# Changes to a minibinder against a Trichomonas vaginalis Alba-like protein

The surface covered by the binder ran across helices and neighbouring strands of the DNA/RNA-binding protein Alba-like domain-containing protein from Trichomonas vaginalis. It presented a mixture of hydrophobic, polar and charged side chains, which the 93-residue minibinder met with two helices.

Target sequence: MEVVNVKQHTQMKTLIEYCEKRIDSDNSPGITIVGEEKAVNKAISIAEILKNKYSLIETTTLEESVAKNEPKLTIYLKKTQNSK

Starting binder sequence: MEKKEEKKEEKKEKKEEEAEELMARAMEFVRGLLEKLEENVEMIREYLPDSDDPEDQEEIEELIKKFERRVEDIIGMAIGLFIYRVEREERRQ

This is the structural model for those sequences.
């Protein structure tokens, strides 16, 4: 599953378009979004936008960075199977 | 005896300082999330297309509410995790 690291200053439009291309791929199981420190809110907003457009199941973990003692949020967005 | 009491007091004081430090880091994380909240709401609005249609505006507001709810959920996770850590450290004494 591909990992997208969110930076505070990266434009959301660019990140979301990249994520959309990955999710639209036939072979992609989904995408992982990582936000650290000040980028955590942006990572959350990107995940909510993607869940609004695609059928995705979210699993989220929160951990502290060992080197910086700062929070790291990892958001796993897996594509659902469209079954009857 | 006097030495015994001073040593106990020092140990207790250090334990309390460690718990306060852990809680302070949790509150700093929470503050960071809240400080950025309105900025990220504005980014969501700027990303979404402008529309005069009230139904489109309602959909945008619902997305923003979901985002805010998710931020609240993550704040709760962080606070719970730090409280759990403090309690575990107290037990390992």
């Amino acid at each position: 599953m591909e990992v997208v690291n969110v930076k505070q200053h990266t434009q959301m439009k660019t990140l979301i378009e990249y994520c959309e291309k990955r999710i639209d791929s036939d072979n992609s199981p989904g995408i992982t979004i990582v936000g650290e420190e000040k980028a955590v809110n942006k990572a959350i907003s990107i995940a909510e936008i993607l869940k609004n457009k695609y059928s995705l199941i979210e699993t989220t973990t929160l951990e502290e960075s060992v080197a910086k003692n700062e929070p790291k949020l990892t958001i796993y967005l897996k594509k659902t199977q469209n079954s009857k | 005896m006097e030495k015994k009491e001073e040593k106990k007091e020092e140990k207790k004081e250090k334990k309390e300082e460690e718990a306060e430090e852990l809680m302070a880091r949790a509150m700093e994380f929470v503050r960071g999330l809240l400080e950025k909240l309105e900025e990220n709401v504005e980014m969501i609005r700027e990303y979404l297309p402008d529309s005069d249609d009230p139904e489109d505006q309602e959909e945008i507001e619902e997305l923003i509410k979901k985002f805010e709810r998710r931020v609240e959920d993550i704040i709760g996770m962080a606070i719970g995790l730090f409280i759990y850590r403090v309690e575990r450290e107290e037990r390992r004494q």

All structures and outcomes described here were computed predictions, with no experimental test behind them. Each variant was made by changing the parent, meaning the best binder design up to that point.

## 1. R to E at position 70

In the binder's second helix, R70 lay against target I44, formed a salt bridge with E58 and hydrogen-bonded to T60, though it also sat near the target's positive K51. Predicted affinity decreased with glutamate, and the starting design remained the parent. E70 still touched target I44 but lost the polar bonds and brought its negative charge close to E48 and E58, which probably repelled it.

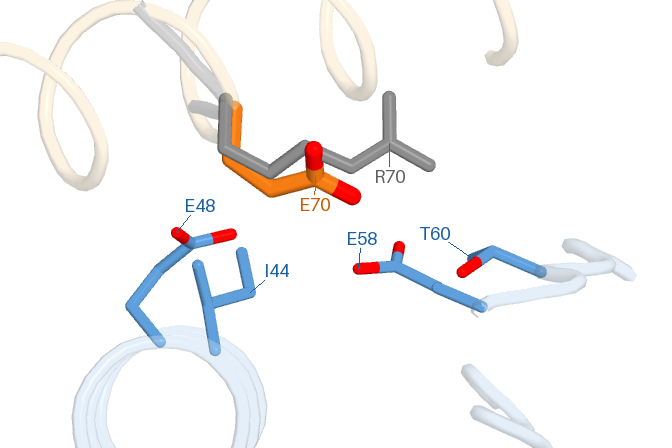
R to E at position 70, with the old side chain in gray, the new one in orange and target I44, E48, E58 and T60 in blue. Only one of the repeated predictions is pictured each time, with dashes for its possible hydrogen bonds; some don't hold up in repeat predictions, and the text doesn't count them.

## 2. F to W at position 29

F29, in the binder's first helix, rested on a hydrophobic patch formed by target V40, L62 and P71. With tryptophan, predicted binding was essentially unchanged, and the parent was kept. W29 touched target L62 and P71 but no longer V40, so the larger ring seemed to fit without offering any advantage.

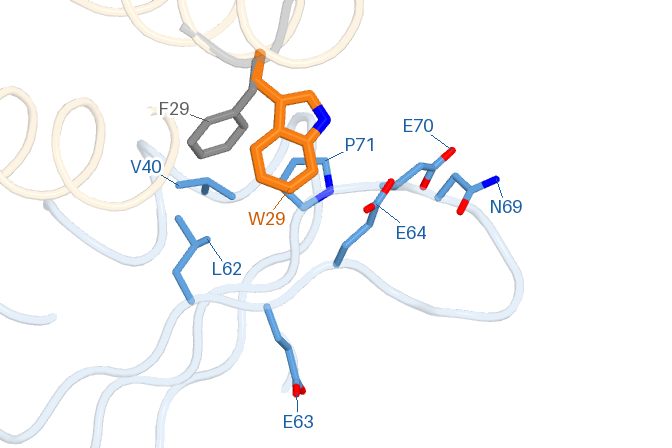
F to W at position 29, shown with target V40, L62, P71 and nearby residues.

## 3. R to H at position 25

R25 of the binder's first helix leaned on target N69. The histidine variant was about level with the parent by the score and was not adopted. H25 touched target N69 and E70 and hydrogen-bonded to E70 and the N69 backbone, while binder F29 lost contact with target L62. The gains and the loss may have cancelled.

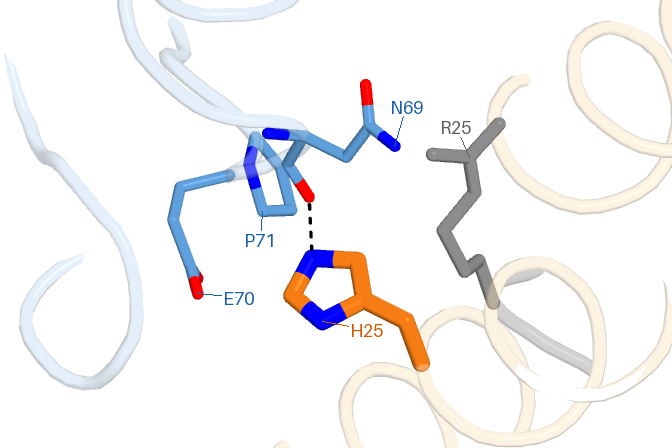
R to H at position 25, beside target N69, E70 and P71.

## 4. F to Y at position 67

The ring of F67, in the binder's second helix, lay across target N41, I44 and S45. Predicted affinity increased with tyrosine, and this variant became the parent. Y67 stayed against target I44 and S45 and formed a hydrogen bond to N41. Tyrosine probably suited this partly polar site because it kept the ring while offering a hydroxyl to the asparagine.

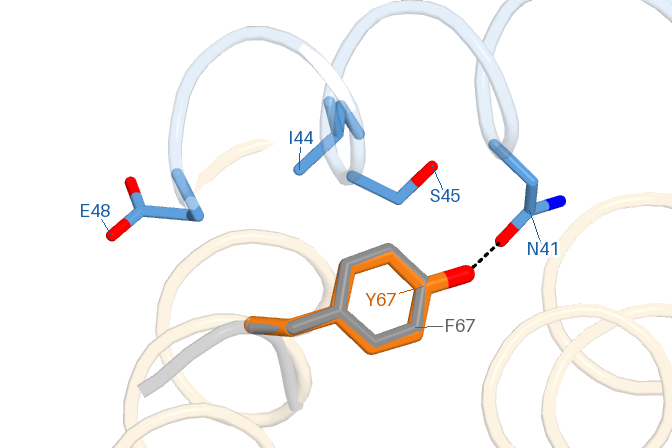
F to Y at position 67, with target N41, I44, S45 and E48.

## 5. R to M at position 25

Binder R25, still in contact with target N69, was replaced by the uncharged methionine. Predicted binding stayed about the same, so the parent stood. M25 also rested on target N69, which suggested that this contact did not need a positive charge.

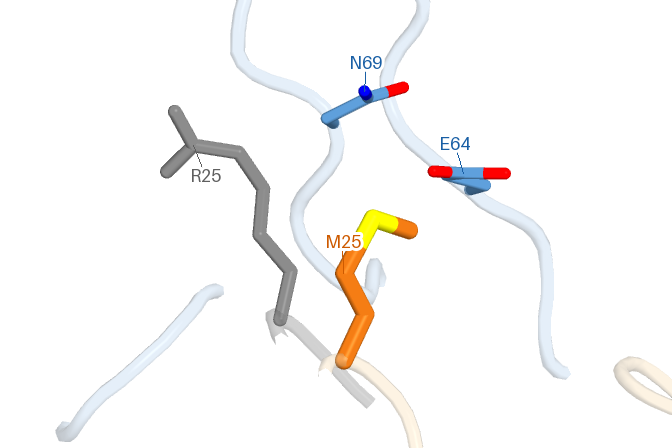
R to M at position 25, near target E64 and N69.

## 6. F to I at position 29, N to S at 40, K to E at 66 and M to Q at 77

In the binder's first helix, F29 touched target V40, L62 and P71, and N40 touched target N41. In the second, K66 grazed target E48, and M77 lay on target T61 and L62. Together the changes greatly reduced predicted binding, and none was kept. The binder could not be placed reliably on the target. Lost hydrophobic packing at positions 29 and 77 was a plausible cause, but no single change could be blamed.

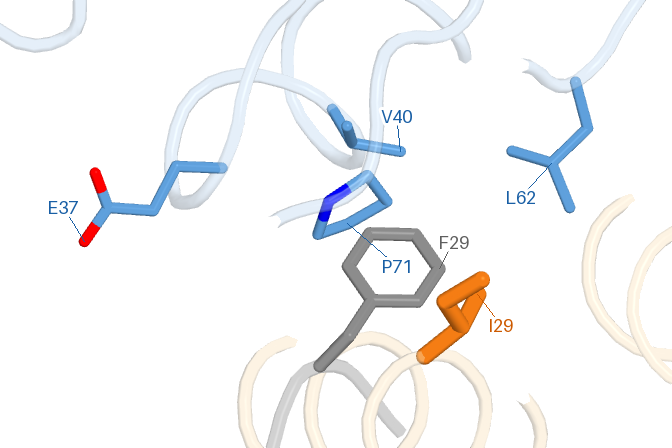
F to I at position 29, with target E37, V40, L62 and P71.

## 7. R to Q at position 25

Glutamine, polar but neutral, took the place of binder R25 next to target N69. The variant was comparable to the parent by the score, and arginine stayed. Q25 preserved the contact with target N69, which apparently accepted side chains of quite different chemistry.

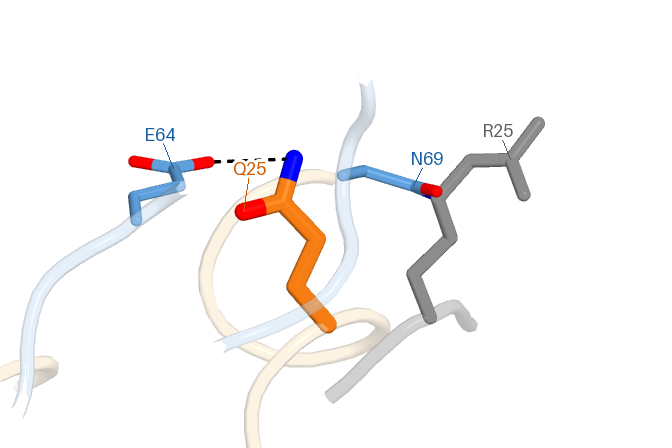
R to Q at position 25, alongside target E64 and N69.

## 8. L to V at position 22

L22, in the binder's first helix, made only glancing contact with target E64. Shortening it to valine left predicted binding unchanged, and the parent was retained. V22 had no consistent contact with the target, so the position was probably too peripheral for this change to matter.

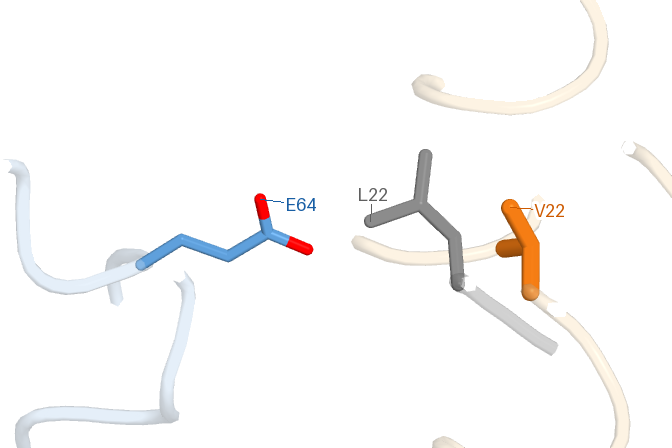
L to V at position 22, with target E64.

## 9. L to D at position 63

L63, in the binder's second helix, nestled against target E48, I49 and N52. Predicted affinity decreased sharply with aspartate, and the change was dropped. No dependable model of the complex emerged. A short, charged side chain was probably a poor partner for the target's hydrophobic I49 and may also have been repelled by its E48.

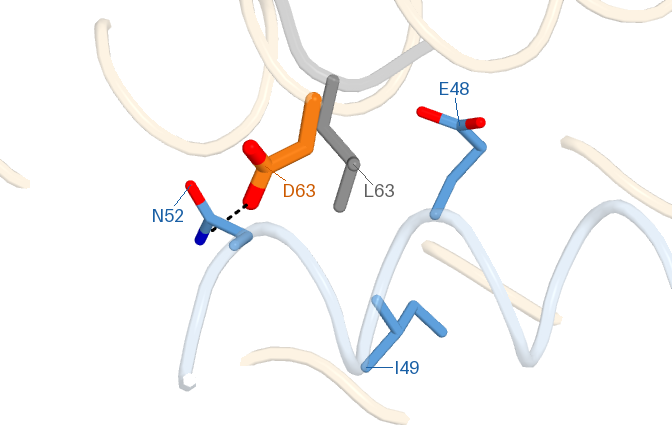
L to D at position 63, with target E48, I49 and N52.

## 10. V to H at position 71

V71 of the binder's second helix sat against target I44. The histidine variant was far inferior by the score and was discarded. H71 hydrogen-bonded to target N41 but did not pack against I44, and binder Y67 lost its own bond to N41. Binder L81 and F82 gained contacts with target E63 and E64, respectively. The bulkier, polar ring may have shifted the helix at a cost that the new contacts could not repay.

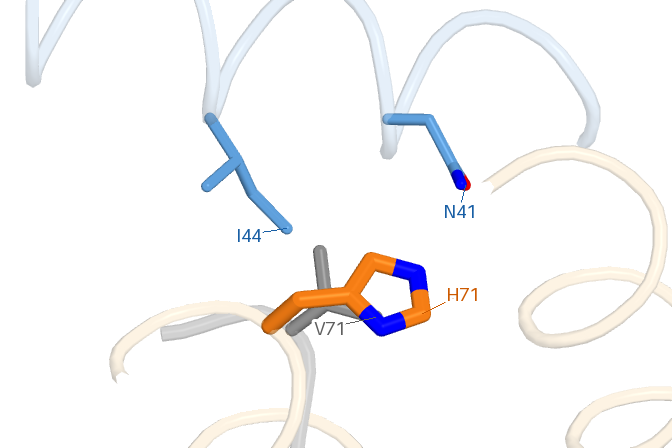
V to H at position 71, beside target N41 and I44.

## 11. L to A at position 63

Binder L63, which touched target E48, I49 and N52, was trimmed to alanine. Predicted binding was greatly reduced, and leucine stayed. A63 only brushed target N52, and binder I44 lost contact with target S45, although binder L48, Y67 and L81 picked up contacts. Since alanine added no charge, the loss of hydrophobic bulk was the likeliest explanation shared with the aspartate variant.

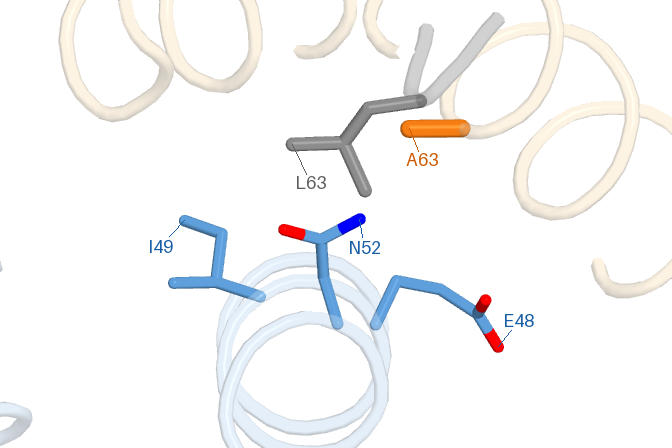
L to A at position 63, shown against target E48, I49 and N52.

## 12. V to T at position 71

Binder V71, resting on target I44, was exchanged for threonine, which has a hydroxyl in place of one methyl group. Predicted affinity decreased, though less than with histidine, and the parent was kept. T71 made only marginal contact with target N41 and I44, and binder F29 came away from target L62. With the shape nearly preserved, the result pointed to a preference for a nonpolar side chain.

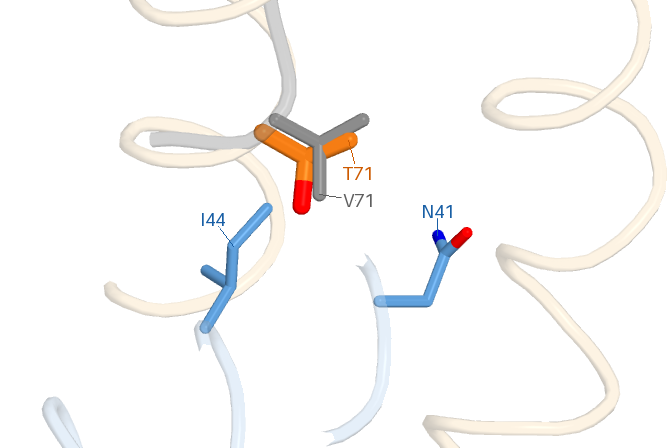
V to T at position 71, with target N41 and I44.

## 13. N to Q at position 40

N40, in the binder's first helix, touched target N41. The glutamine variant was superior by the score and became the parent, carrying Y67 with it. Q40 reached across target N41, K42 and S45 and hydrogen-bonded to S45, while binder Y47 gained a hydrogen bond to target K53. The extra methylene probably let the amide reach a partner that was too distant for asparagine.

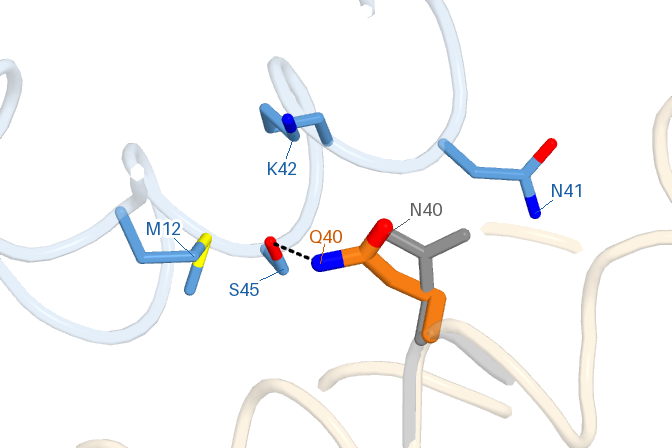
N to Q at position 40, among target M12, N41, K42 and S45.

## 14. R to K at position 70

Binder R70 touched target I44, bonded to E58 and T60, and lay near the like charge of K51. Lysine left predicted binding much as it was, and the parent kept arginine. K70 maintained the salt bridge and hydrogen bond and lay against target I44 and T60, while binder L81 lost contact with target L62. Unlike glutamate, either positive residue appeared to suit the site.

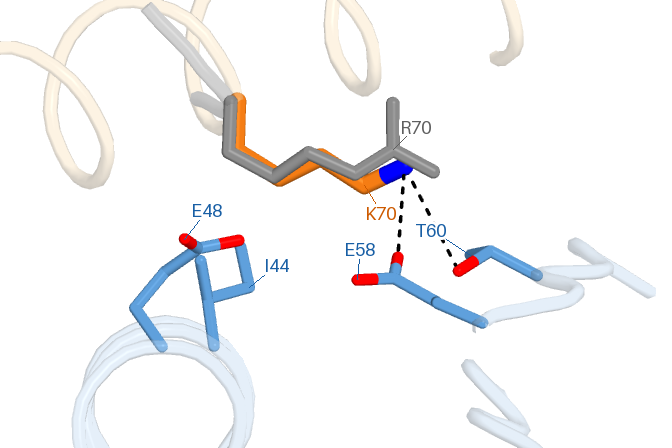
R to K at position 70, with target I44, E48, E58 and T60.

## 15. G to D at position 32, K to S at 66, R to K at 70 and R to M at 85

G32 in the binder's first helix scarcely reached target N41. In the second helix, K66 skimmed target E48 and N52, R70 engaged target I44, E58 and T60, and R85 formed a salt bridge with target E64. Predicted binding was improved, and all four changes passed into the new parent.

Binder D32 remained marginal, S66 hydrogen-bonded to target E48, and K70 kept the bonds that arginine had made. M85 lay against target E64 and N69, while binder R88 took over the salt bridge. Binder L81 and F82 gained contact with target P71, and binder L63 lost target N52. Better packing at the end of the helix and the serine hydrogen bond may both have helped, but their effects could not be separated. Lysine at 70 had been neutral on its own.

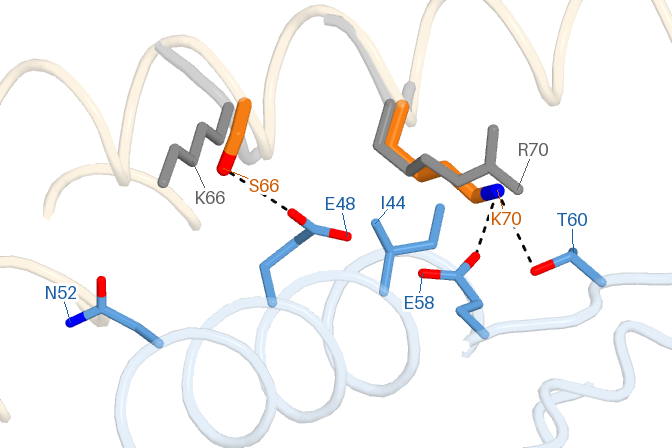
R to K at position 70 and K to S at position 66, with target I44, E48, N52, E58 and T60.

## 16. L to T at position 33

L33, in the binder's first helix, touched target V40 and made a backbone hydrogen bond to target N41. Predicted affinity held steady with threonine, and the change was not carried forward. T33 kept the backbone bond but lost the contact with target V40, which therefore seemed to contribute little.

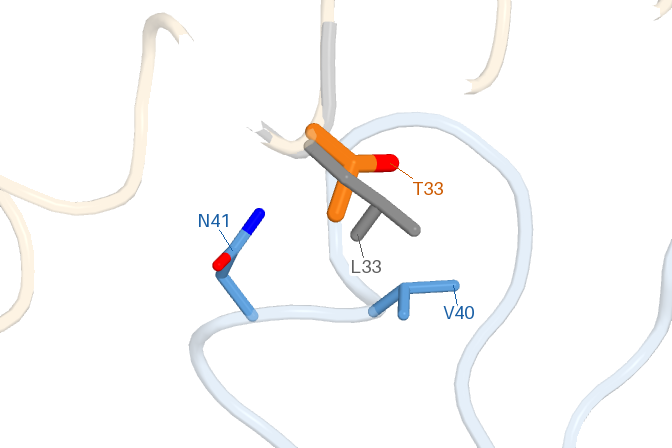
L to T at position 33, next to target V40 and N41.

## 17. Q to R at position 40, L to F at 63, Y to F at 67 and R to E at 88

In the parent, Q40 and Y67 hydrogen-bonded to target S45 and N41, respectively. Binder L63 lay on target E48 and I49, and binder R88 paired with target E64. The variant was far inferior by the score and was set aside. Its position on the target was too uncertain to assign contacts. Removing the tyrosine hydroxyl, reversing a paired charge and adding bulk at 40 and 63 could each have contributed.

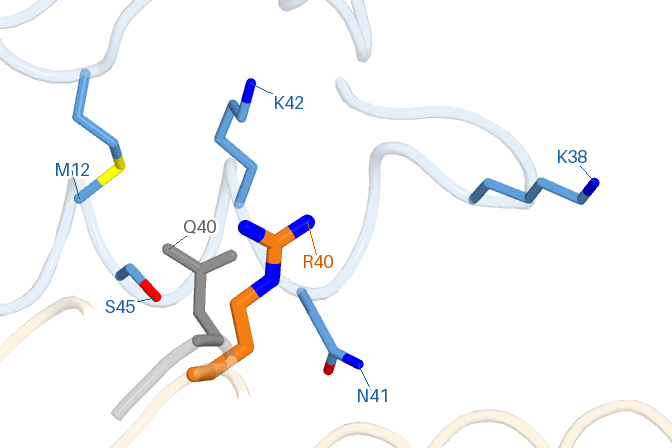
Q to R at position 40, with target M12, K38, N41, K42 and S45.

## 18. R to T at position 25, D to E at 32, L to V at 63 and K to E at 70

Binder R25 hydrogen-bonded to the backbone of target K68 and N69, and D32 grazed target N41. Binder L63 touched target E48 and I49, and K70 engaged target I44, E58 and T60. Predicted binding was reduced, and the parent stood.

T25 and E32 made only faint contact with the target, and V63 touched target N52 instead of leucine's partners. Binder E70 lost lysine's polar bonds and sat near the target's negative E48 and E58. Binder E59 gained a hydrogen bond to target N52, while S66 lost its bond to target E48. Repulsion at 70 and reduced bulk at 63 would fit the earlier single changes, though neither was isolated here.

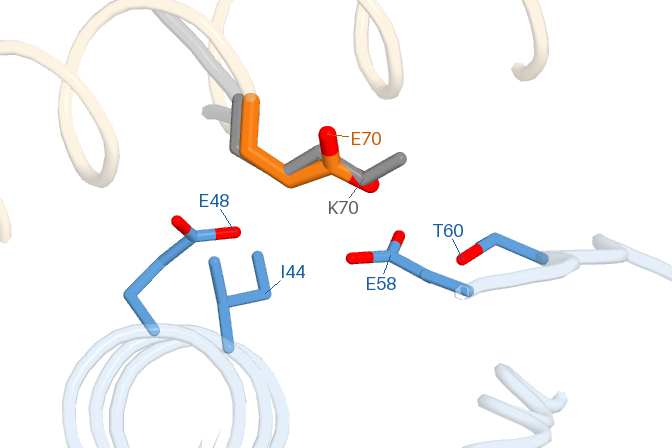
K to E at position 70, with target I44, E48, E58 and T60.

## The final design and what the target wants

The best design was variant 15, which was far superior to the starting design by the score. It differed from the start in carrying D32, Q40, S66, Y67, K70 and M85.

Final binder sequence: MEKKEEKKEEKKEKKEEEAEELMARAMEFVRDLLEKLEEQVEMIREYLPDSDDPEDQEEIEELIKSYERKVEDIIGMAIGLFIYMVEREERRQ

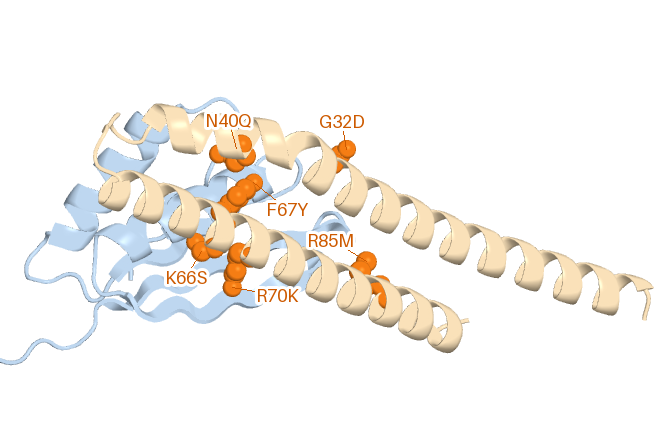
The whole final complex, with the target in pale blue, the binder in pale orange and the side chains that differ from the start as orange spheres.

The predictions favored hydrophobic side chains of the right size, with leucine at binder position 63 against target I49 and valine at 71 near target I44. Around these they favored residues that both packed and hydrogen-bonded: tyrosine at 67 for target N41 and glutamine at 40 for target S45. Position 70 was best served by a positive residue, arginine or lysine, facing target E58.

In the final model, binder I44 and Y47 lay on the target's helices, while binder F29, I74, M77, L81, F82 and M85 covered its strands. Binder S66 and R88 bonded to target E48 and E64, respectively. The individual worth of these contacts was not established. Positions 22, 25, 29 and 33 tolerated the single changes tried.

The predictions argued against a negative charge at 70, a small or acidic residue at 63 and a polar residue at 71. New hydrogen bonds accompanied better predicted binding where the surrounding packing was largely kept, and brought no gain where they came at its expense.